Q: The target is a bacterial PAS domain-containing protein: MQDVTLSFIAEFAPELLNPALDAIMVTNCQGIIQWVNPRFSALTGYSASEAIGNTPRLLSSGVHSQGFYQAMWQPLLQQGFWQGDIWNKRKNGQIYPQKLTINAIYNAQQQVCAYAAFFTEKQTP

The starting minibinder is: MRFSERDFRRARREARRLAERIVRRIGDPSLFDRILDAALFYFFWAPDEDADVDDFSEEEVRELARILRRRLR

This is the structural model for those sequences.
Amino acid sequence: MQDVTLSFIAEFAPELLNPALDAIMVTNCQGIIQWVNPRFSALTGYSASEAIGNTPRLLSSGVHSQGFYQAMWQPLLQQGFWQGDIWNKRKNGQIYPQKLTINAIYNAQQQVCAYAAFFTEKQTP
Amino acid sequence: MRFSERDFRRARREARRLAERIVRRIGDPSLFDRILDAALFYFFWAPDEDADVDDFSEEEVRELARILRRRLR
């Protein structure tokens, strides 16, 4: 099983280390959070120590149906990519909209070893 | 808000059940662990209520099996 550490990210996905990027969350292939950038913590209110070891359900607002998550999962399995709008919830309970992009990260054996989620702020009314 | 140990156990149980249904349709038990990893991803991202394997129709399981057979071979 591949551990997703800072050194793993630096070797296989160094572009994620750019501090000007959107909020980023990286999970292992089972969807358990392994790393987050500082913008993730600013956006969500969760520190890295609070997020790491948890799952993305941590961010759930309860707004989306089961079918929404099935529709996210299928293209991610087929193409290693999904993008869509999601309503998440910050640590303080505020529900907010954002664009979520998820990419599968593949090891040298072409097996999914991690997922990177990018949370791009939407313009609010 | 932390994912409790009970929440982890439930998600793992449901993911295992889904992976078993998919592997049965593929007919290749060597793929089980990789399919289980994929199913865990789904159940760890799903909403907080009692999501379970019965939320997947036979048609959805068949489509997942087709996708995963192609992607994991």

A: Every structure here, and every verdict on binding, is computed rather than measured.

Q: The first round pairs F44R with A46N. Binder Phe44 lies against target Ile32 and Thr55, and binder Ala46 hydrogen-bonds through its backbone to target Arg57. Does the pair impair binding?

A: No; predicted binding is left intact, and the parent sequence stays as it is. Arg44 keeps the old contacts and bonds to the target's Gln30 backbone, while Asn46 meets target Tyr69. Binder Phe41 loses its backbone bond to Gln30 and its contact with target Trp73, so gains and losses may cancel.

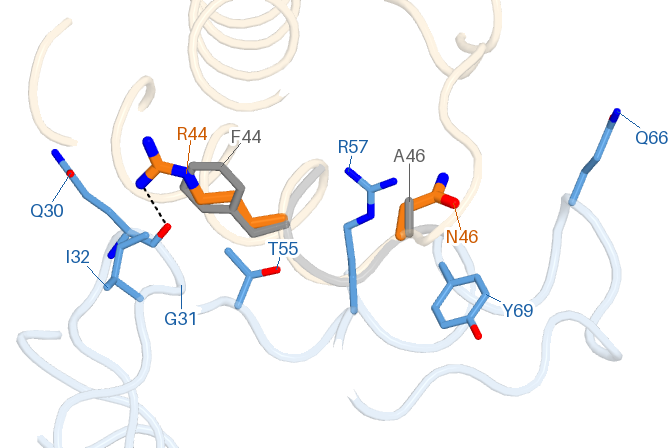
F44R and A46N, with old side chains in gray, new ones in orange, and target residues including Gln30, Ile32, Thr55 and Tyr69 in blue. Here and below, any dashes link polar atoms that lie close in one sampled model; only those that persist from model to model count as bonds in the text.

Q: Binder Phe8 touches target Thr55, and binder Phe56 rests on target Gln70 and Trp73. Do F8H and F56W give the target a stronger partner?

A: No, a weaker one is predicted, so neither is kept. Trp56 retains both neighbours, but His8 only grazes target Gly53 and Thr55. Thinner packing at 8 or awkward bulk at 56 could be responsible.

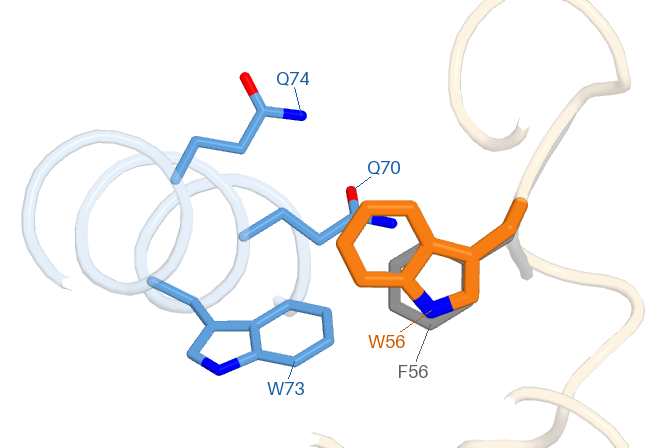
F56W beside target Gln70, Trp73 and Gln74.

Q: Ile67, in the binder's third helix, contacts target Gln74, Leu77 and Gln78. Is I67L worth making?

A: Not for binding; no difference is expected, and Ile67 stays. Leucine gives up Gln74 but still covers Leu77 and Gln78, which apparently suffices.

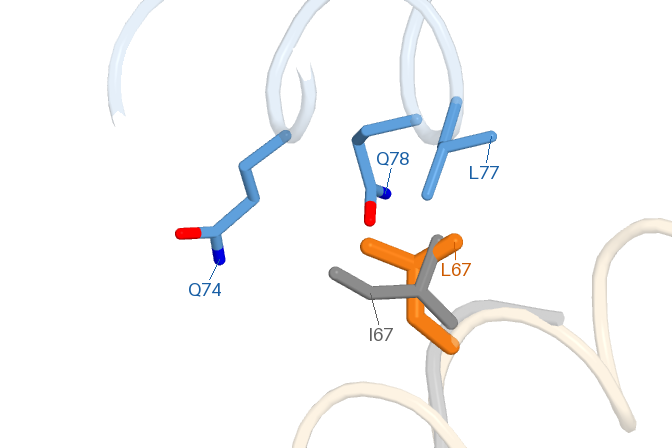
I67L beside target Gln74, Leu77 and Gln78.

Q: Phe44, in the binder's second helix, sits on target Ile32 and Thr55, with a backbone bond to the latter. Does F44Y impair binding?

A: No, it improves predicted binding and joins the parent sequence. Tyr44 preserves those contacts and also reaches target Gln30. The ring probably maintains the packing while the hydroxyl extends it toward a polar neighbour.

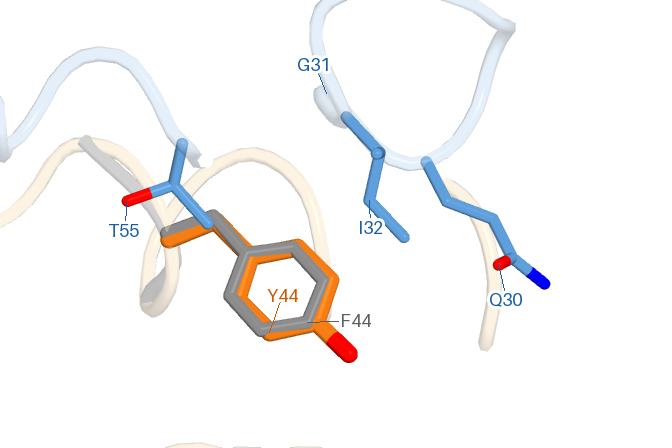
F44Y with target Gln30, Gly31, Ile32 and Thr55.

Q: Binder Arg2 leans on target Asn54, and binder Leu40 on target Gln30. Do R2A and L40A make a stronger partner than the parent sequence?

A: No, a weaker one in the prediction, and both are dropped. Ala2 hardly reaches target Asn54 and Leu58. Ala40 still touches Gln30, but binder Phe41 trades its backbone bond there for simple packing. Either shortened side chain could loosen the fit.

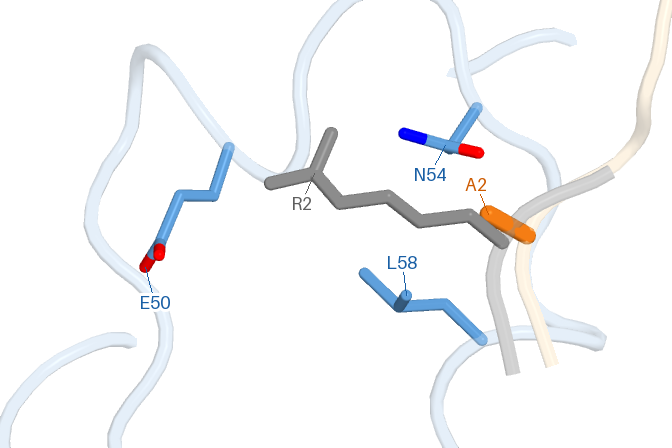
R2A near target Glu50, Asn54 and Leu58.

Q: Binder Ala38, in the second helix, hydrogen-bonds through its backbone to target Trp73. Is A38E worthwhile?

A: Probably not; binding is predicted to fall, so Ala38 stays. Glu38 keeps that bond, touches target Leu77 and hydrogen-bonds to target Tyr115. Stripping water from a charged group among these largely nonpolar residues may cost more than the added contacts repay.

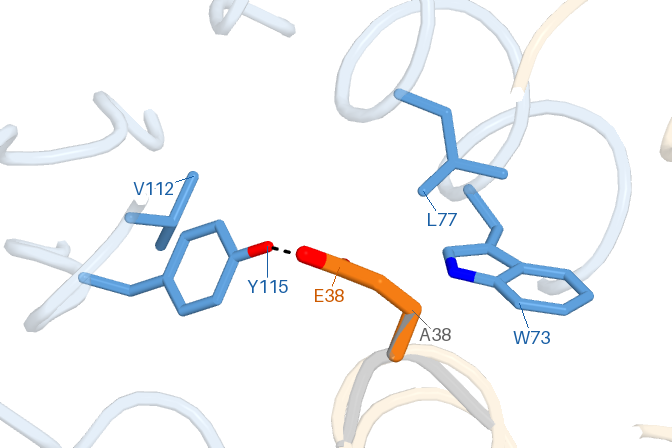
A38E among target Trp73, Leu77, Val112 and Tyr115.

Q: In the binder's opening loop, Arg2 touches target Asn54, and Phe3 lies on target Thr55 and Arg57. Do R2L and F3A impair binding?

A: No; computed binding holds steady, and the pair is not adopted. Leu2 makes little contact and Ala3 loses the ring's packing. New backbone hydrogen bonds may compensate, linking binder Met1, Ala3 and Tyr44 to target Tyr46, Asn54 and Arg57, respectively.

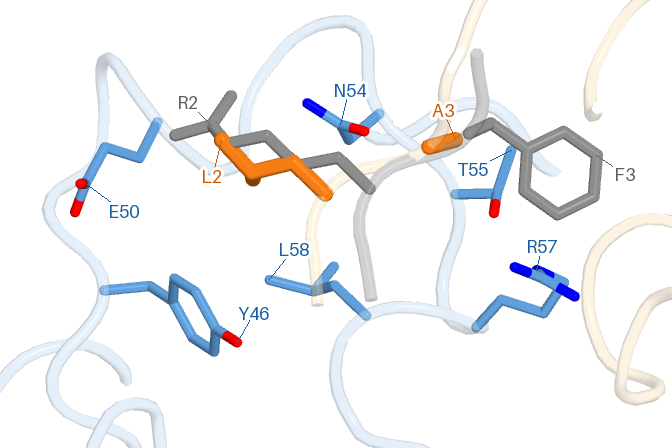
R2L and F3A near target Tyr46, Asn54, Thr55 and Arg57.

Q: Does R2P alone, replacing the arginine beside target Asn54, make a stronger partner?

A: No, an equivalent one is predicted, so Arg2 remains. Pro2 settles against target Leu58 instead, suggesting that the positive charge is dispensable here.

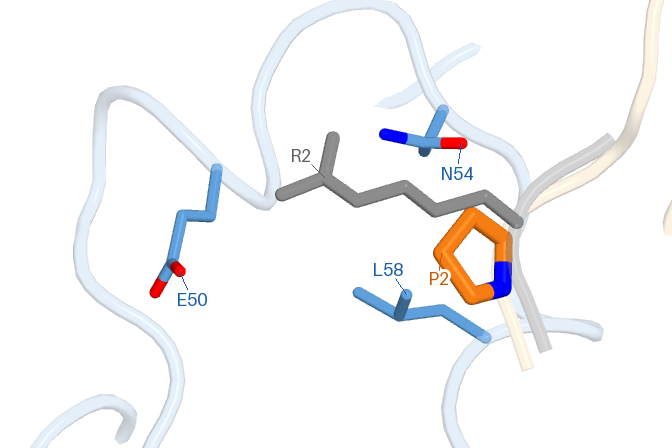
R2P near target Glu50, Asn54 and Leu58.

Q: Binder Met1 bonds backbone to backbone with target Arg57 and Leu58, while binder Phe3 covers target Thr55 and Arg57. Are M1G and F3M worth making?

A: Probably, yes. A gain in binding is predicted, and both enter the parent sequence. Gly1 keeps the Arg57 bond, Met3 has the same neighbours as the ring did, and binder Tyr44 gains a backbone bond to Arg57. A more flexible loop may seat better, though neither change can be credited alone.

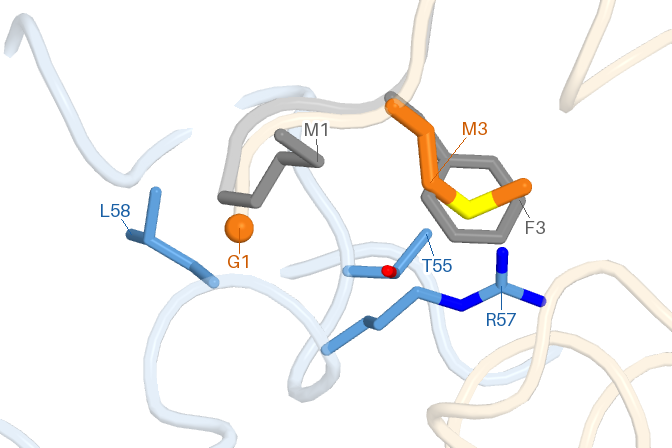
M1G and F3M with target Thr55, Arg57 and Leu58.

Q: Binder Ala51, in a loop, has no stable target contact, and binder Leu68 touches target Leu77. Do A51T and L68F impair binding?

A: No; modelled binding is preserved, and the parent sequence stands. Thr51 reaches target Gln66, Phe68 stays on Leu77, and binder Ala39 meets target Trp73. The extra contact seems to add little.

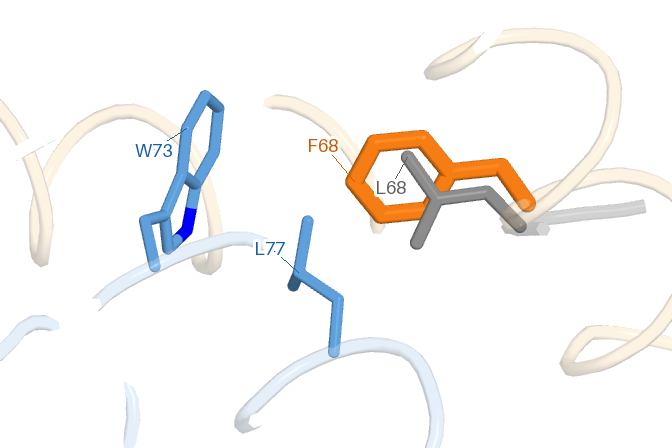
L68F beside target Trp73 and Leu77.

Q: Binder Phe56 and Leu64 both press on target Trp73, with Phe56 also on target Gln70. Do F56T and L64F make a stronger partner?

A: No, a far weaker one is predicted, and both are discarded. Thr56 leaves Trp73 and only skims Gln70, which also loses its bond to the backbone of binder Asp55. Phe64 contacts target Trp73 and Gln74. Losing the ring at 56 is a plausible cause, but so is crowding at 64.

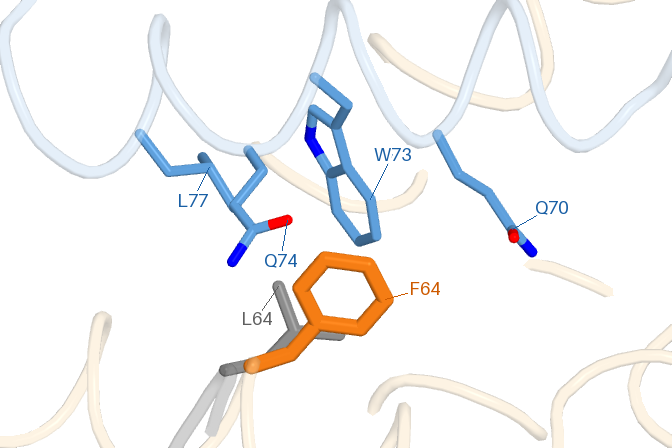
L64F with target Gln70, Trp73, Gln74 and Leu77.

Q: Binder Arg34 touches target Gln111. Binder Phe41 nestles among target Gly31, Trp73, Leu76 and Tyr115, with a backbone bond to Gln30. Are R34E and F41A worth it?

A: Probably not; weaker binding is expected, and neither is kept. Glu34 hydrogen-bonds to Gln111, while Ala41 retains only the backbone bond and Tyr115. Vacating that hydrophobic site is the likely cost, although this round does not separate the changes.

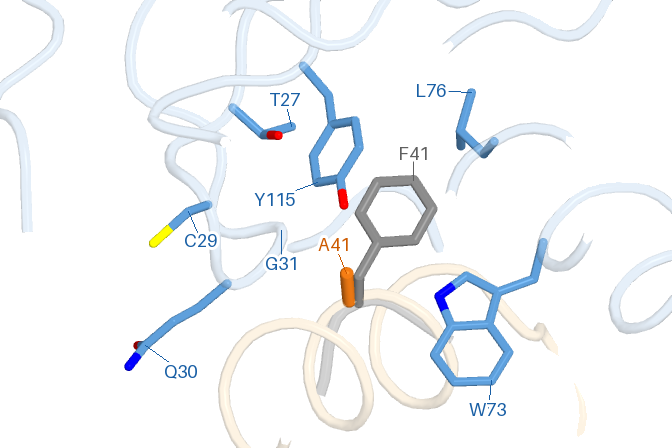
F41A among target Gln30, Gly31, Trp73, Leu76 and Tyr115.

Q: Binder Tyr44 spans target Gln30, Ile32 and Thr55, with backbone bonds to Thr55 and Arg57. Does Y44L impair binding?

A: Yes, predicted binding is severely impaired, so Tyr44 stays. Leu44 holds Ile32 and Thr55 but loses Gln30 and the Arg57 bond, and binder Phe41 loses its bond to Gln30. Tyrosine, phenylalanine and arginine all offer a flat group and more reach, which may suit this surface better than a short, branched side chain.

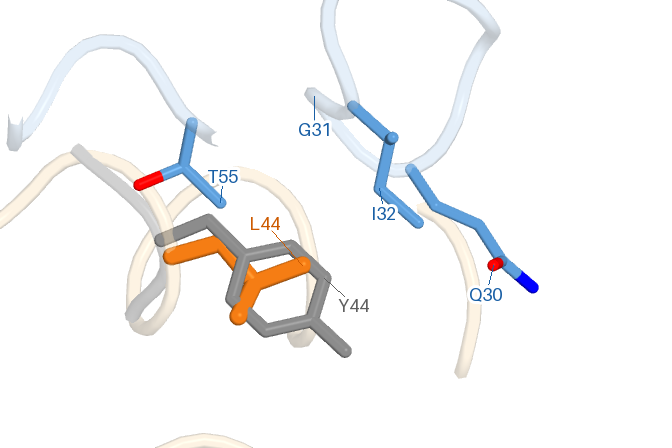
Y44L with target Gln30, Gly31, Ile32 and Thr55.

Q: Binder Ala51 makes no lasting contact with the target. Does A51T by itself give a stronger partner?

A: No, the prediction is an equivalent one, and Ala51 remains. Thr51 again touches target Gln66, and binder Tyr44 meets target Gly31, while binder Asp55 loses its bond to target Gln70. This may be an even trade.

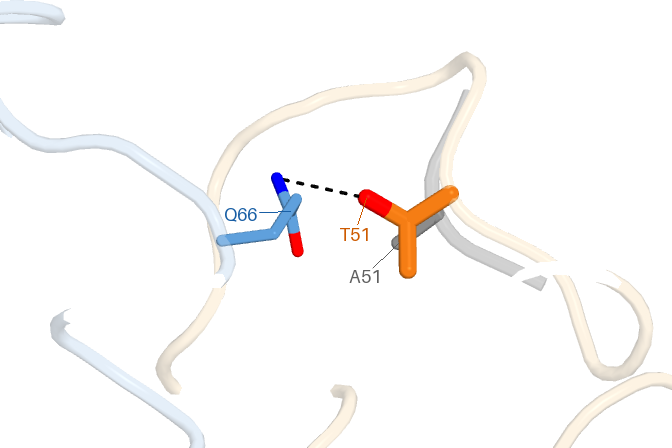
A51T beside target Gln66.

Q: Binder Arg2 now only brushes target Asn54 and Leu58. Is R2P worthwhile in this parent sequence?

A: Not for binding; no shift is expected, and it is left out. Pro2 rests on Leu58 and binder Tyr44 picks up target Gly31. That may be offset by binder Gly1 losing its bond to target Arg57 and binder Ile67 leaving target Gln74.

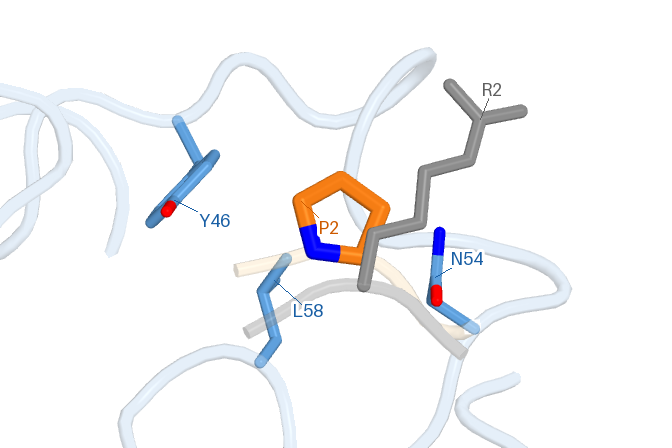
R2P near target Tyr46, Asn54 and Leu58.

Q: Binder Leu18, in the first helix, contacts target Trp73, while binder Asp48, in a loop, scarcely meets target Arg57. Do L18R and D48L impair binding?

A: Yes, a large loss is predicted, and both are rejected. The binder cannot be placed reliably on the target, so no contacts explain the result. One guess is that a charge at 18 disrupts the hydrophobic packing around Trp73, but D48L could also contribute.

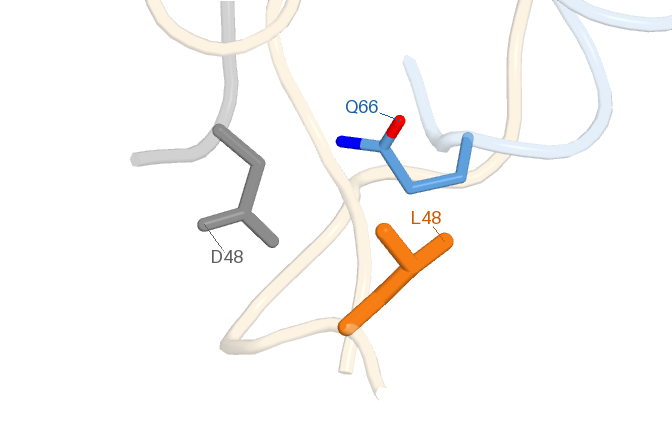
D48L near target Gln66, with the variant laid onto the parent sequence's pose.

Q: Which design comes out best overall?

A: The one carrying M1G, F3M and F44Y. It is predicted to bind better than the starting design, with a confidently modelled interface: GRMSERDFRRARREARRLAERIVRRIGDPSLFDRILDAALFYFYWAPDEDADVDDFSEEEVRELARILRRRLR

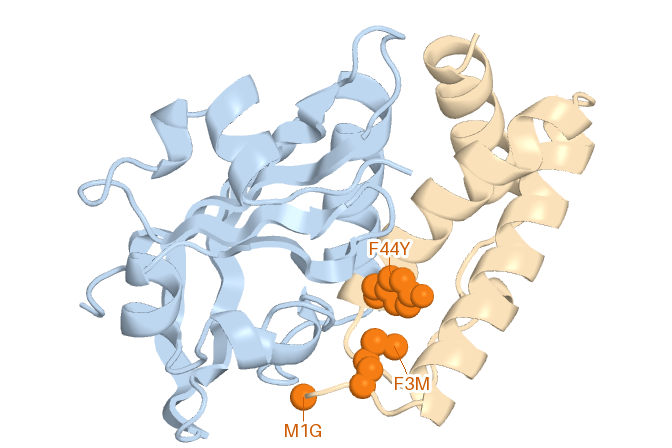
The whole final complex, with the target in pale blue, the binder in pale orange and side chains that differ from the start as orange spheres.

Q: What does this target want from a binder?

A: The predictions favor an aromatic second helix. Binder Phe41 sits among target Trp73, Leu76 and Tyr115, and tyrosine is the best residue tried at 44, across target Gln30, Ile32 and Thr55. Binder Tyr42 and Trp45 both contact target Tyr69, with Trp45 also reaching Met25, Met72 and Ile102, though no round tests either.

They also favor keeping binder Leu18, Phe56 and Leu64 as hydrophobic cover for target Trp73, with small, uncharged Ala38 alongside. In the binder's opening loop, Gly1 with Met3 fares best against target Thr55 and Arg57. Binder positions 2, 51, 67 and 68 accept some substitutions without predicted gain.

The clearest things to avoid are leucine at 44 and glutamate at 38. Paired changes also argue, less directly, against shrinking binder Phe8, Leu40, Phe41 or Phe56, or putting a charge at 18. Added contacts alone do not ensure better predicted binding.